# Fitting a Helical Minibinder to a Capsid Protein

The starting design is a 63-residue minibinder that lays two helices against its target, a capsid protein.

Target sequence: MDFLERLVDEVNSIDRLPIRCEPGYLGEAESFVVYPIPGSRVVNEYYNGVKDQQLNYEFAMKSKIPGNIHNTLWVVQNALEQIESINSNDGSFEFDELIITNKPFINQADSQGWFVFLLDIQAKITTFNKESVKNG

Starting binder sequence: SREELEREREFLIMMIEQVEEQLEERRENSDDDDSEEEREIIADLEEFLEHLRQMLEKVEEQL

Backbone model:
């Protein structure tokens, strides 16, 4: 199921995005990342193995430069609020909606001048894969 | 567009509130004798806040 990869593709298609979004966790240098967070759940499960899911993700922006932080998070929030679709490359999911569950908030400021801001989202999707023998 | 500028204004106001709350919390805790490192963090947050206020002013001039 390729939702996170397609979400990253959507974010990286934003005009004037100052820094490329990568899936994964913050490193030591300036970076912009997205990763899954707790609270994701199956909302409905059907007899044919189709599932309605809520998936929680967090964007993290780390920088010493205030303009890089606010510009990145502004263009990302603006684009995510207007997102109409995210398409799977292999038909493993169908996109329903994306909501911002926490607008940007400060997570860290340290004595070396690094700031970390977070932005939280929830995606509602339908998945079509069976979880049986082929889960690998 | 005017609606996009109004959303950007609201975004900047929210960011300012976040930094102001962080500053208030840190200034209250400065009595813990973490003087040099905490002072640097507070100064960096004050610079961030000034940046955000300047950007908010620029957006408001366009409205």
């Amino acid at each position: 199921m390729d939702f996170l990869e397609r979400l990253v593709d959507e974010v990286n298609s934003i005009d004037r995005l100052p820094i490329r979004c990568e899936p994964g966790y913050l490193g030591e240098a300036e970076s912009f990342v997205v990763y899954p967070i707790p609270g994701s759940r199956v909302v409905n499960e059907y007899y044919n193995g189709v599932k309605d899911q809520q998936l929680n993700y967090e964007f993290a922006m780390k920088s010493k430069i205030p303009g890089n932080i606010h510009n990145t998070l502004w263009v990302v929030q603006n684009a995510l609020e207007q997102i109409e679709s995210i398409n799977s490359n292999d038909g493993s999911f169908e996109f329903d909606e994306l909501i911002i569950t926490n607008k940007p908030f400060i997570n860290q400021a340290d004595s070396q001048g690094w700031f970390v801001f977070l932005l939280d989202i929830q995606a509602k999707i339908t998945t079509f894969n069976k979880e049986s023998v082929k889960n690998g | 567009s005017r609606e996009e500028l109004e959303r950007e204004r609201e975004f900047l106001i929210m960011m300012i509130e976040q930094v102001e709350e962080q500053l208030e919390e840190r200034r209250e805790n400065s009595d813990d004798d973490d003087s040099e490192e905490e002072r640097e963090i507070i100064a960096d947050l004050e610079e961030f806040l000034e940046h955000l206020r300047q950007m908010l002013e620029k957006v408001e001039e366009q409205l």

Every structure here is modelled, and every effect on binding is a computed judgment of that model's interface, with nothing measured.

On the binder's first helix, F11 nestles among target L73, W74, Q77 and P104, while M15 touches target H70 and F117. On its second helix, F48 rests against target P66, I69, F115 and F117, and I41 and L45 cover the region around target A109. Each new design is made from the best so far, the incumbent, and compared with it.

## 1. D44I

Binder D44, on the second helix, lies against target F115. Relative to the starting design, would D44I be expected to raise or lower binding?

Prediction: Raise it, most likely. I44 keeps F115 and adds target S111 and G113, although binder H51 loses touch with target G67. A hydrophobic side chain probably suits the aromatic ring better than a carboxylate, which is costly to shield from water. D44I is carried forward.

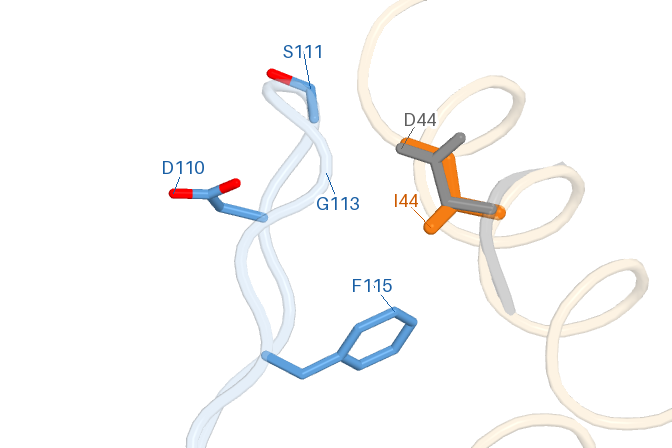
D44I near target D110, S111, G113 and F115, with the old side chain gray, the new one orange and target residues blue. Only one of the repeated predictions is pictured each time, with dashes for its possible hydrogen bonds; the text goes by what most predictions agree on, which may be fewer bonds.

## 2. I44Y

Binder I44 now touches target S111, G113 and F115. In which direction does I44Y push predicted binding?

Prediction: Upward. Y44 holds those contacts and reaches target Q112, and binder H51 regains target G67. The broad ring plausibly covers more of this surface, with a hydroxyl compatible with its polar edge. This design becomes the incumbent.

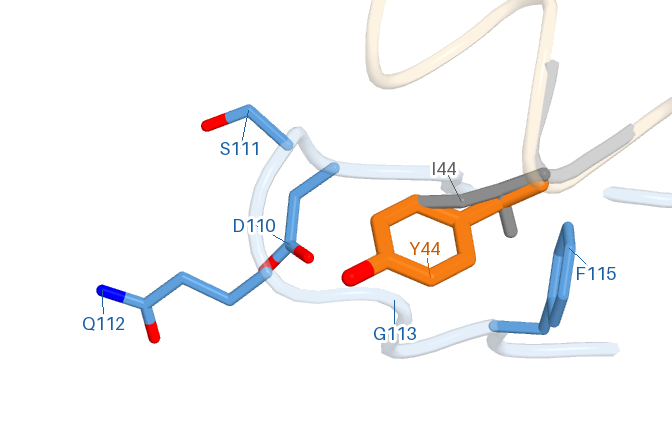
I44Y beside target D110, S111, Q112, G113 and F115.

## 3. M15R

Binder M15, midway along the first helix, sits against target H70 and F117. Does M15R weaken or strengthen binding in the model?

Prediction: It weakens it greatly. The model can no longer place the binder reliably, so there are no new contacts to read. Arginine probably forces a charge into a largely hydrophobic part of the interface, where flexible, nonpolar methionine fits comfortably. M15 stays.

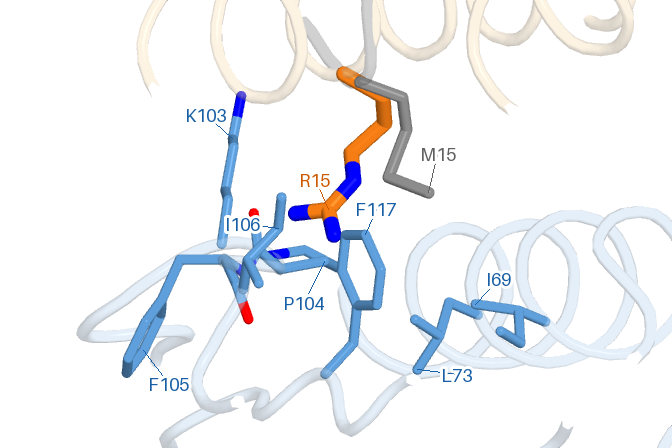
M15R overlaid on the incumbent's pose, among target I69, L73, P104, I106 and F117.

## 4. E4W+H51Y

Binder E4, near the start of the first helix, only grazes target W74 and N78. Binder H51, on the second, touches target P66 and G67 and hydrogen-bonds to H70. Could E4W+H51Y boost predicted affinity?

Prediction: Yes, it likely does. W4 settles against W74 and N78, while Y51 keeps the histidine's partners and a hydrogen bond to H70. Binder R7 gains a salt bridge to target E81, binder E8 a hydrogen bond to H70, and binder L45 a contact with target A109. Binder M15 and L52 lose contact with H70.

Larger rings may cover the target's helical surface better, but this design cannot divide the credit between them. Both mutations join Y44 in the incumbent.

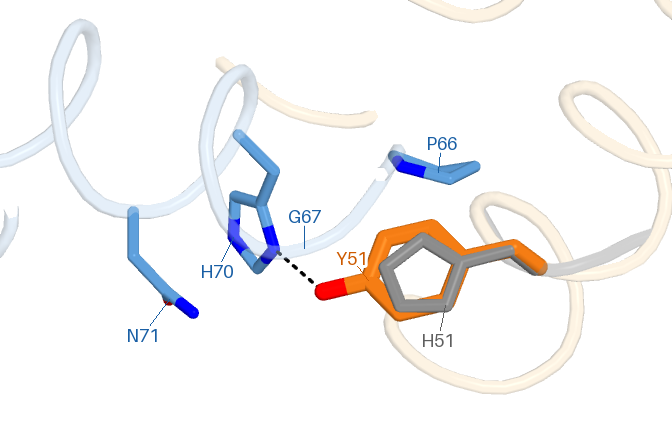
H51Y beside target P66, G67, H70 and N71.

## 5. R7A+E21R

Both positions are on the first helix. Binder R7 touches target W74 and Q82, hydrogen-bonds to N78 and forms the salt bridge with E81, whereas binder E21 has no lasting target contact. Where does R7A+E21R stand against the incumbent in modelled binding?

Prediction: Level with it. A7 retains only W74, and R21 finds no partner. The lost polar bonds may be worth little because water competes for them, though compensation by E21R cannot be excluded. Neither mutation is kept.

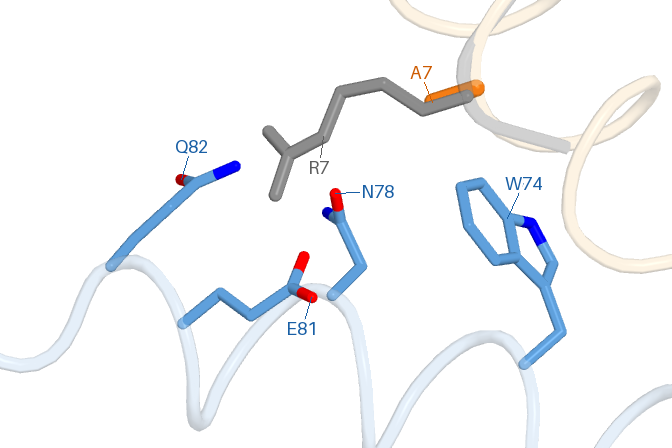
R7A near target W74, N78, E81 and Q82.

## 6. E37R

Binder E37, early in the second helix, touches target S111. Would E37R be expected to raise or lower binding?

Prediction: Neither; binding likely stays about the same. R37 also touches S111, while the salt bridge from binder R7 to target E81 disappears. A contact with a neutral serine seems indifferent to the sign of the charge. The incumbent keeps E37.

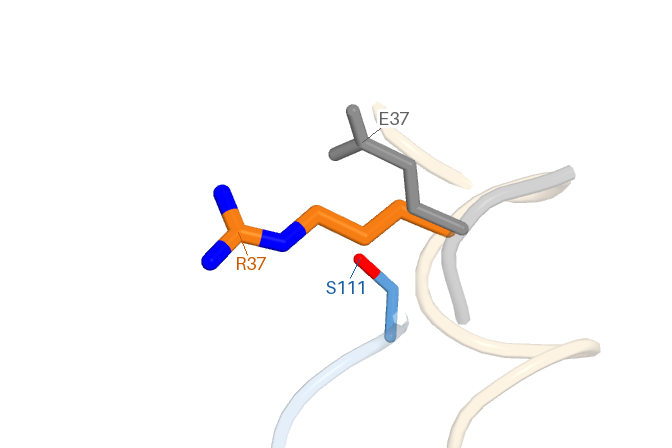
E37R next to target S111.

## 7. E38L

Its neighbor, binder E38, makes no consistent contact with the target. Which way does E38L move predicted binding?

Prediction: Nowhere; it stays roughly put. L38 does not engage the target either, presumably leaving its hydrophobic surface with nothing to cover. Binder R26 picks up a hydrogen bond to the backbone of target A109, without evident benefit. The mutation is set aside.

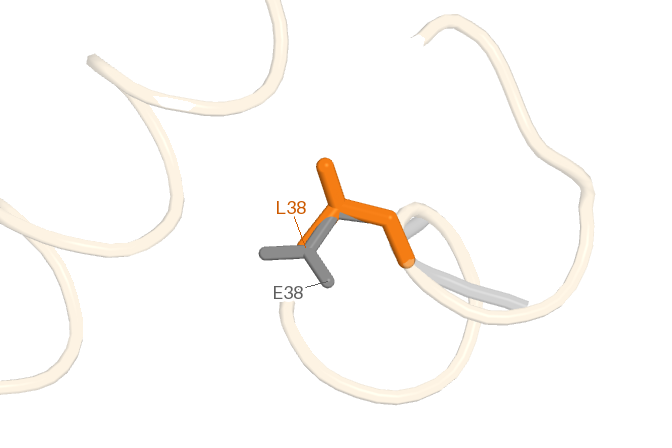
E38L, with no target residue close enough to be drawn.

## 8. W4I

Binder W4 lies against target W74 and N78. Does W4I weaken or strengthen modelled binding?

Prediction: Neither; it holds steady. The smaller I4 merely brushes W74, so tryptophan's fuller contact appears dispensable. This hints that H51Y supplies the gain in design 4, but H51Y is never tested alone, and simply removing the glutamate at position 4 could also matter. W4 remains.

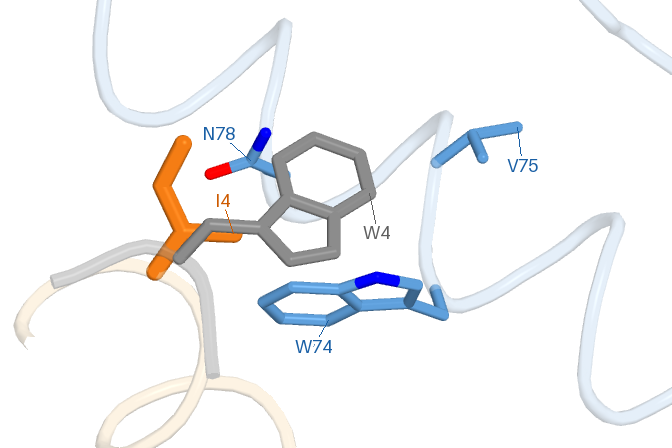
W4I near target W74, V75 and N78.

## 9. D33R

Binder D33 sits in the loop between the helices, with no persistent target contact. Could D33R boost predicted affinity?

Prediction: No, binding likely stays level. R33 also remains clear of the target, and the reversed charge is probably too distant to matter. The incumbent stands.

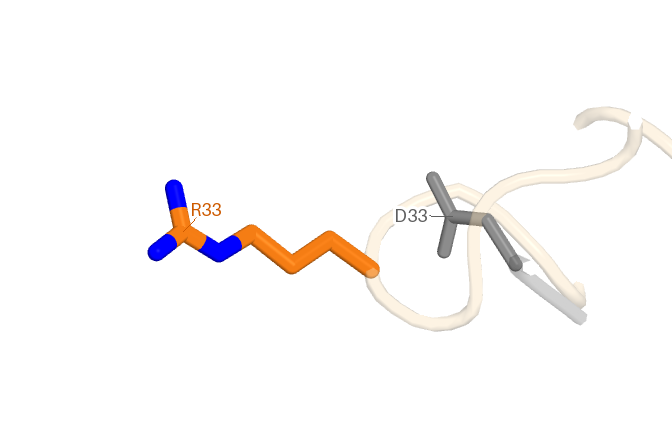
D33R with the old binder laid onto the new pose and no target residue near enough to show.

## 10. E8L+E40S

Binder E8, on the first helix, hydrogen-bonds to target H70 and rests on W74. Binder E40, on the second, touches target S111. Where does the model put E8L+E40S relative to the incumbent?

Prediction: Far behind it. No dependable bound arrangement emerges. Leucine cannot reproduce the side-chain hydrogen bond to H70, while serine is shorter than glutamate and less favorable in a helix. Either change, or the two together, could be responsible. Both glutamates stay.

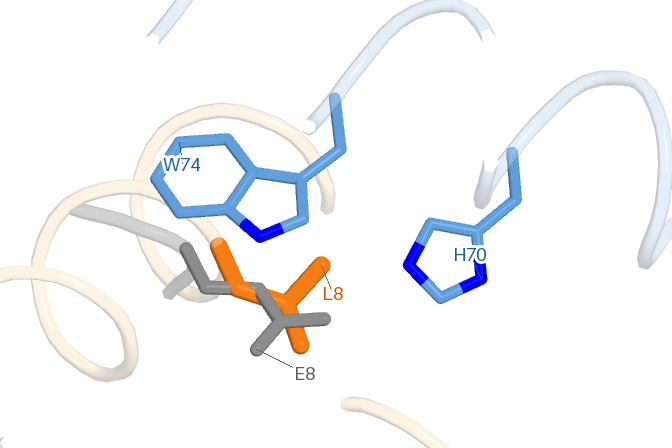
E8L overlaid on the incumbent's pose, beside target H70 and W74.

## 11. Q18E

Binder Q18, on the first helix, touches target F105 and hydrogen-bonds to the backbone of I106. Should we expect Q18E to raise or lower binding?

Prediction: Neither, most likely. E18 preserves both interactions and also leans on I106, while binder L45 loses target A109. The two side chains are similar in shape and both can accept a hydrogen bond from a backbone NH, which may explain the tie. Q18 is retained.

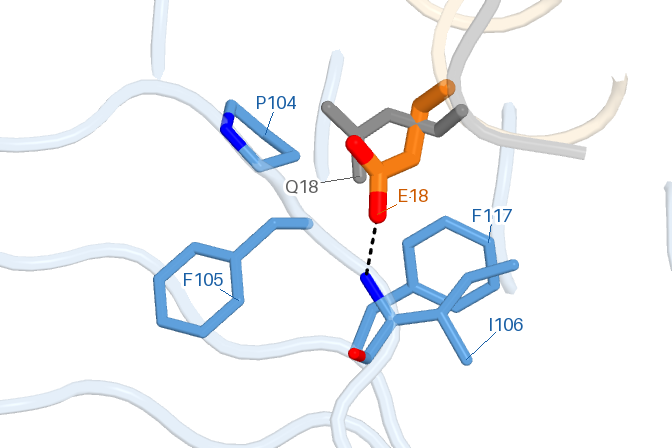
Q18E beside target P104, F105, I106 and F117.

## 12. M14D+E37D

Binder M14, on the first helix, lies against target P104, and binder E37 against target S111. In which direction does M14D+E37D push computed binding?

Prediction: It stays about where it is. D14 exchanges the proline contact for a salt bridge to target K103, and D37 still reaches S111. The new ion pair may offset the lost hydrophobic packing, although the paired mutations leave that uncertain. Neither is carried forward.

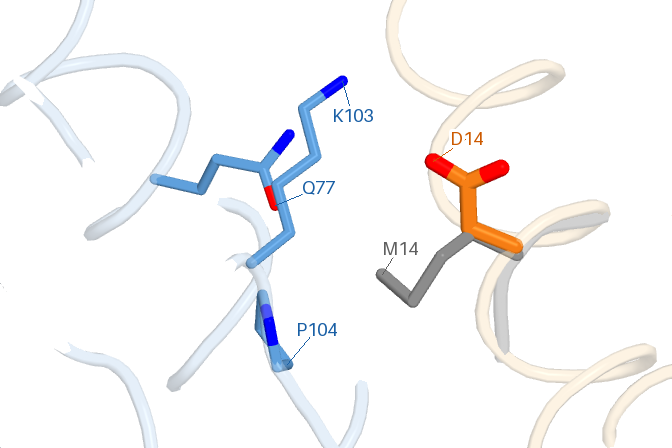
M14D near target Q77, K103 and P104.

## 13. V19I

Binder V19, on the first helix, makes only glancing contact with target F117. Does V19I weaken or strengthen predicted binding?

Prediction: Neither; there is little change. I19 skims target I106 as well as F117. One extra methylene group is apparently too little to create close packing here. V19 stays.

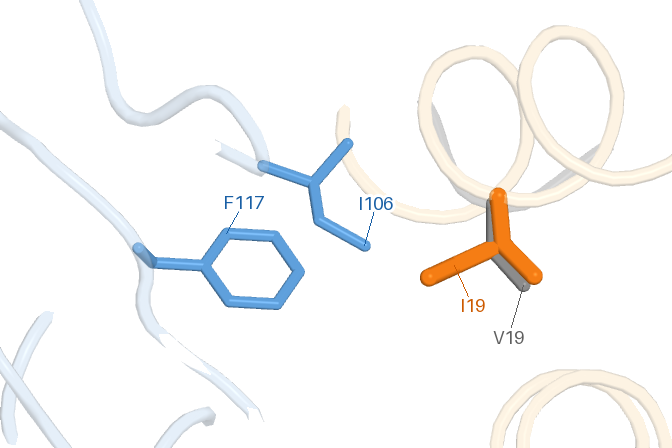
V19I near target I106 and F117.

## 14. Y44P

Binder Y44 spreads across target S111, Q112, G113 and F115. Could Y44P boost affinity in the model?

Prediction: No, it likely reduces binding sharply. P44 touches only F115, and binder E37 loses target S111. A new hydrogen bond from binder R26 to the backbone of target A109 does not make up for it.

Proline covers less surface, consistent with the progression from aspartate to isoleucine to tyrosine. It also lacks the backbone NH that a helix needs, so it may distort the second helix. Y44 remains.

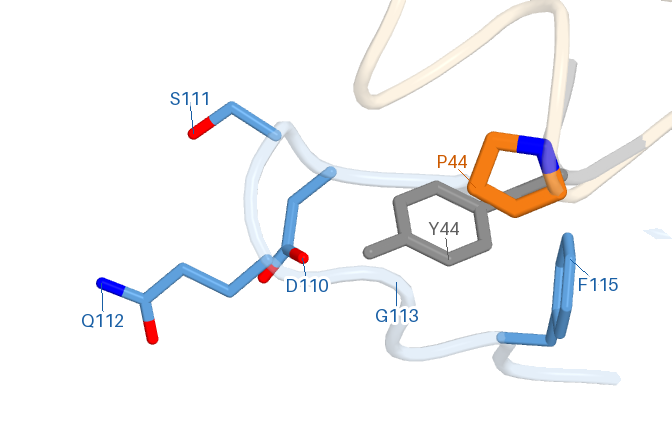
Y44P beside target D110, S111, Q112, G113 and F115.

## 15. W4I+L45I

Binder W4 rests on target W74 and N78, and binder L45, on the second helix, on target A109 and F115. How does W4I+L45I compare with the incumbent in predicted binding?

Prediction: The two are about even. I4 again only grazes W74, and I45 keeps both of leucine's partners. Since W4I alone is also neutral, position 45 appears to accept either hydrophobic isomer. The incumbent is unchanged.

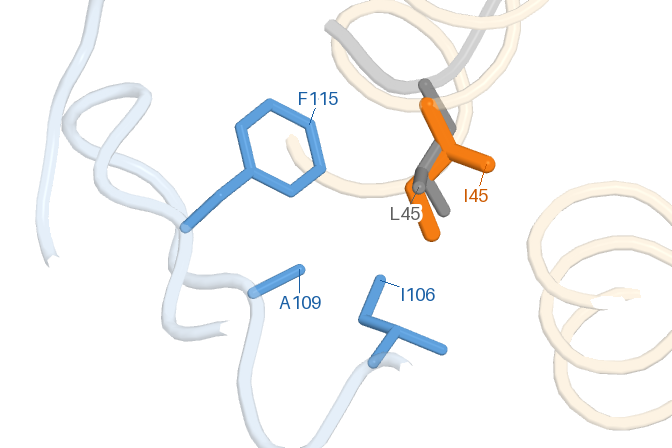
L45I near target I106, A109 and F115.

## 16. E37D

Binder E37 touches target S111, and this time it is shortened on its own. Would E37D be expected to raise or lower binding?

Prediction: It likely leaves binding much as it is. D37 maintains the S111 contact. With glutamate, aspartate and arginine all comparable, neither length nor charge seems critical here. The result also suggests that M14D is roughly neutral in design 12. E37 stays.

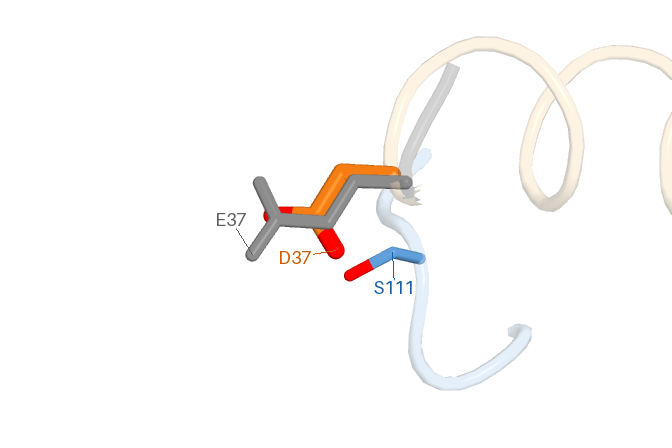
E37D next to target S111.

## 17. F11W

Binder F11 is surrounded by target H70, L73, W74, Q77 and P104. Which way does F11W push modelled binding?

Prediction: Neither way, to any clear degree. W11 keeps these neighbors and now hydrogen-bonds to Q77. Binder M15 gains a contact with target P104, and binder Q18 a hydrogen bond to its backbone. Meanwhile, binder M14, Y44 and L45 lose target P104, F115 and A109, respectively. The larger ring may shift the binder enough for gains and losses to cancel. F11 is retained.

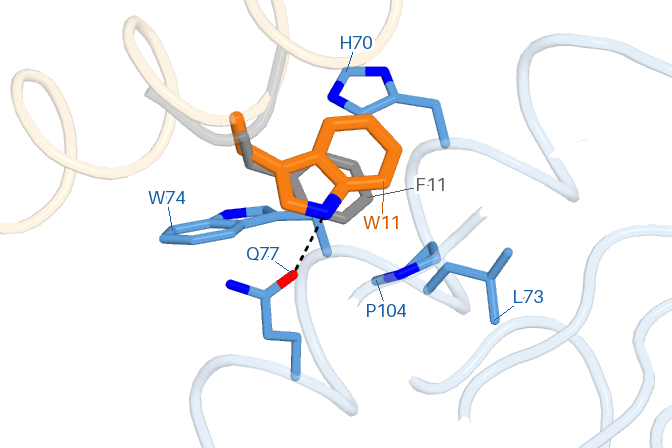
F11W among target H70, L73, W74, Q77 and P104.

## What does this target want from a binder?

The best design overall is design 4, which differs from the start by E4W+D44Y+H51Y. It is predicted to bind far better, with a confidently modelled interface.

Final binder sequence: SREWLEREREFLIMMIEQVEEQLEERRENSDDDDSEEEREIIAYLEEFLEYLRQMLEKVEEQL

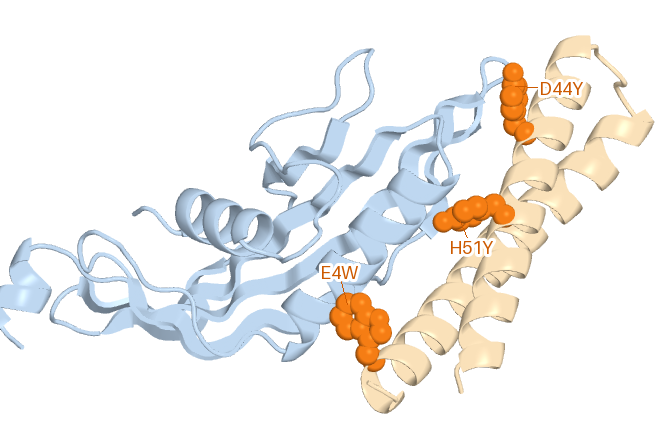
The final complex, with the target pale blue, the binder pale orange and side chains that differ from the start as orange spheres.

The predictions favor a hydrophobic center on two intact helices. Binder position 11 takes an aromatic ring against target L73, W74 and P104, and M15 supplies a nonpolar contact with target F117. Binder F48, against target P66, I69, F115 and F117, and I41, against target A109 to S111, also look important, though neither is mutated. Position 45 accepts leucine or isoleucine.

The clearest predicted gain is at binder position 44, where tyrosine over target S111 to G113 and F115 beats isoleucine, which beats aspartate. Tyrosine at 51, hydrogen-bonded to target H70, and tryptophan at 4 help as a pair, though isoleucine serves about as well at 4. At 18, glutamine or glutamate can bond to the backbone of target I106.

The predictions argue against arginine at binder position 15, proline at 44, and replacing E8 and E40 together with leucine and serine. The mutations tried at 7, 14, 19, 21, 33, 37 and 38 make little computed difference, so the model favors covering the target's nonpolar surface while keeping the polar contacts of E8 and E40.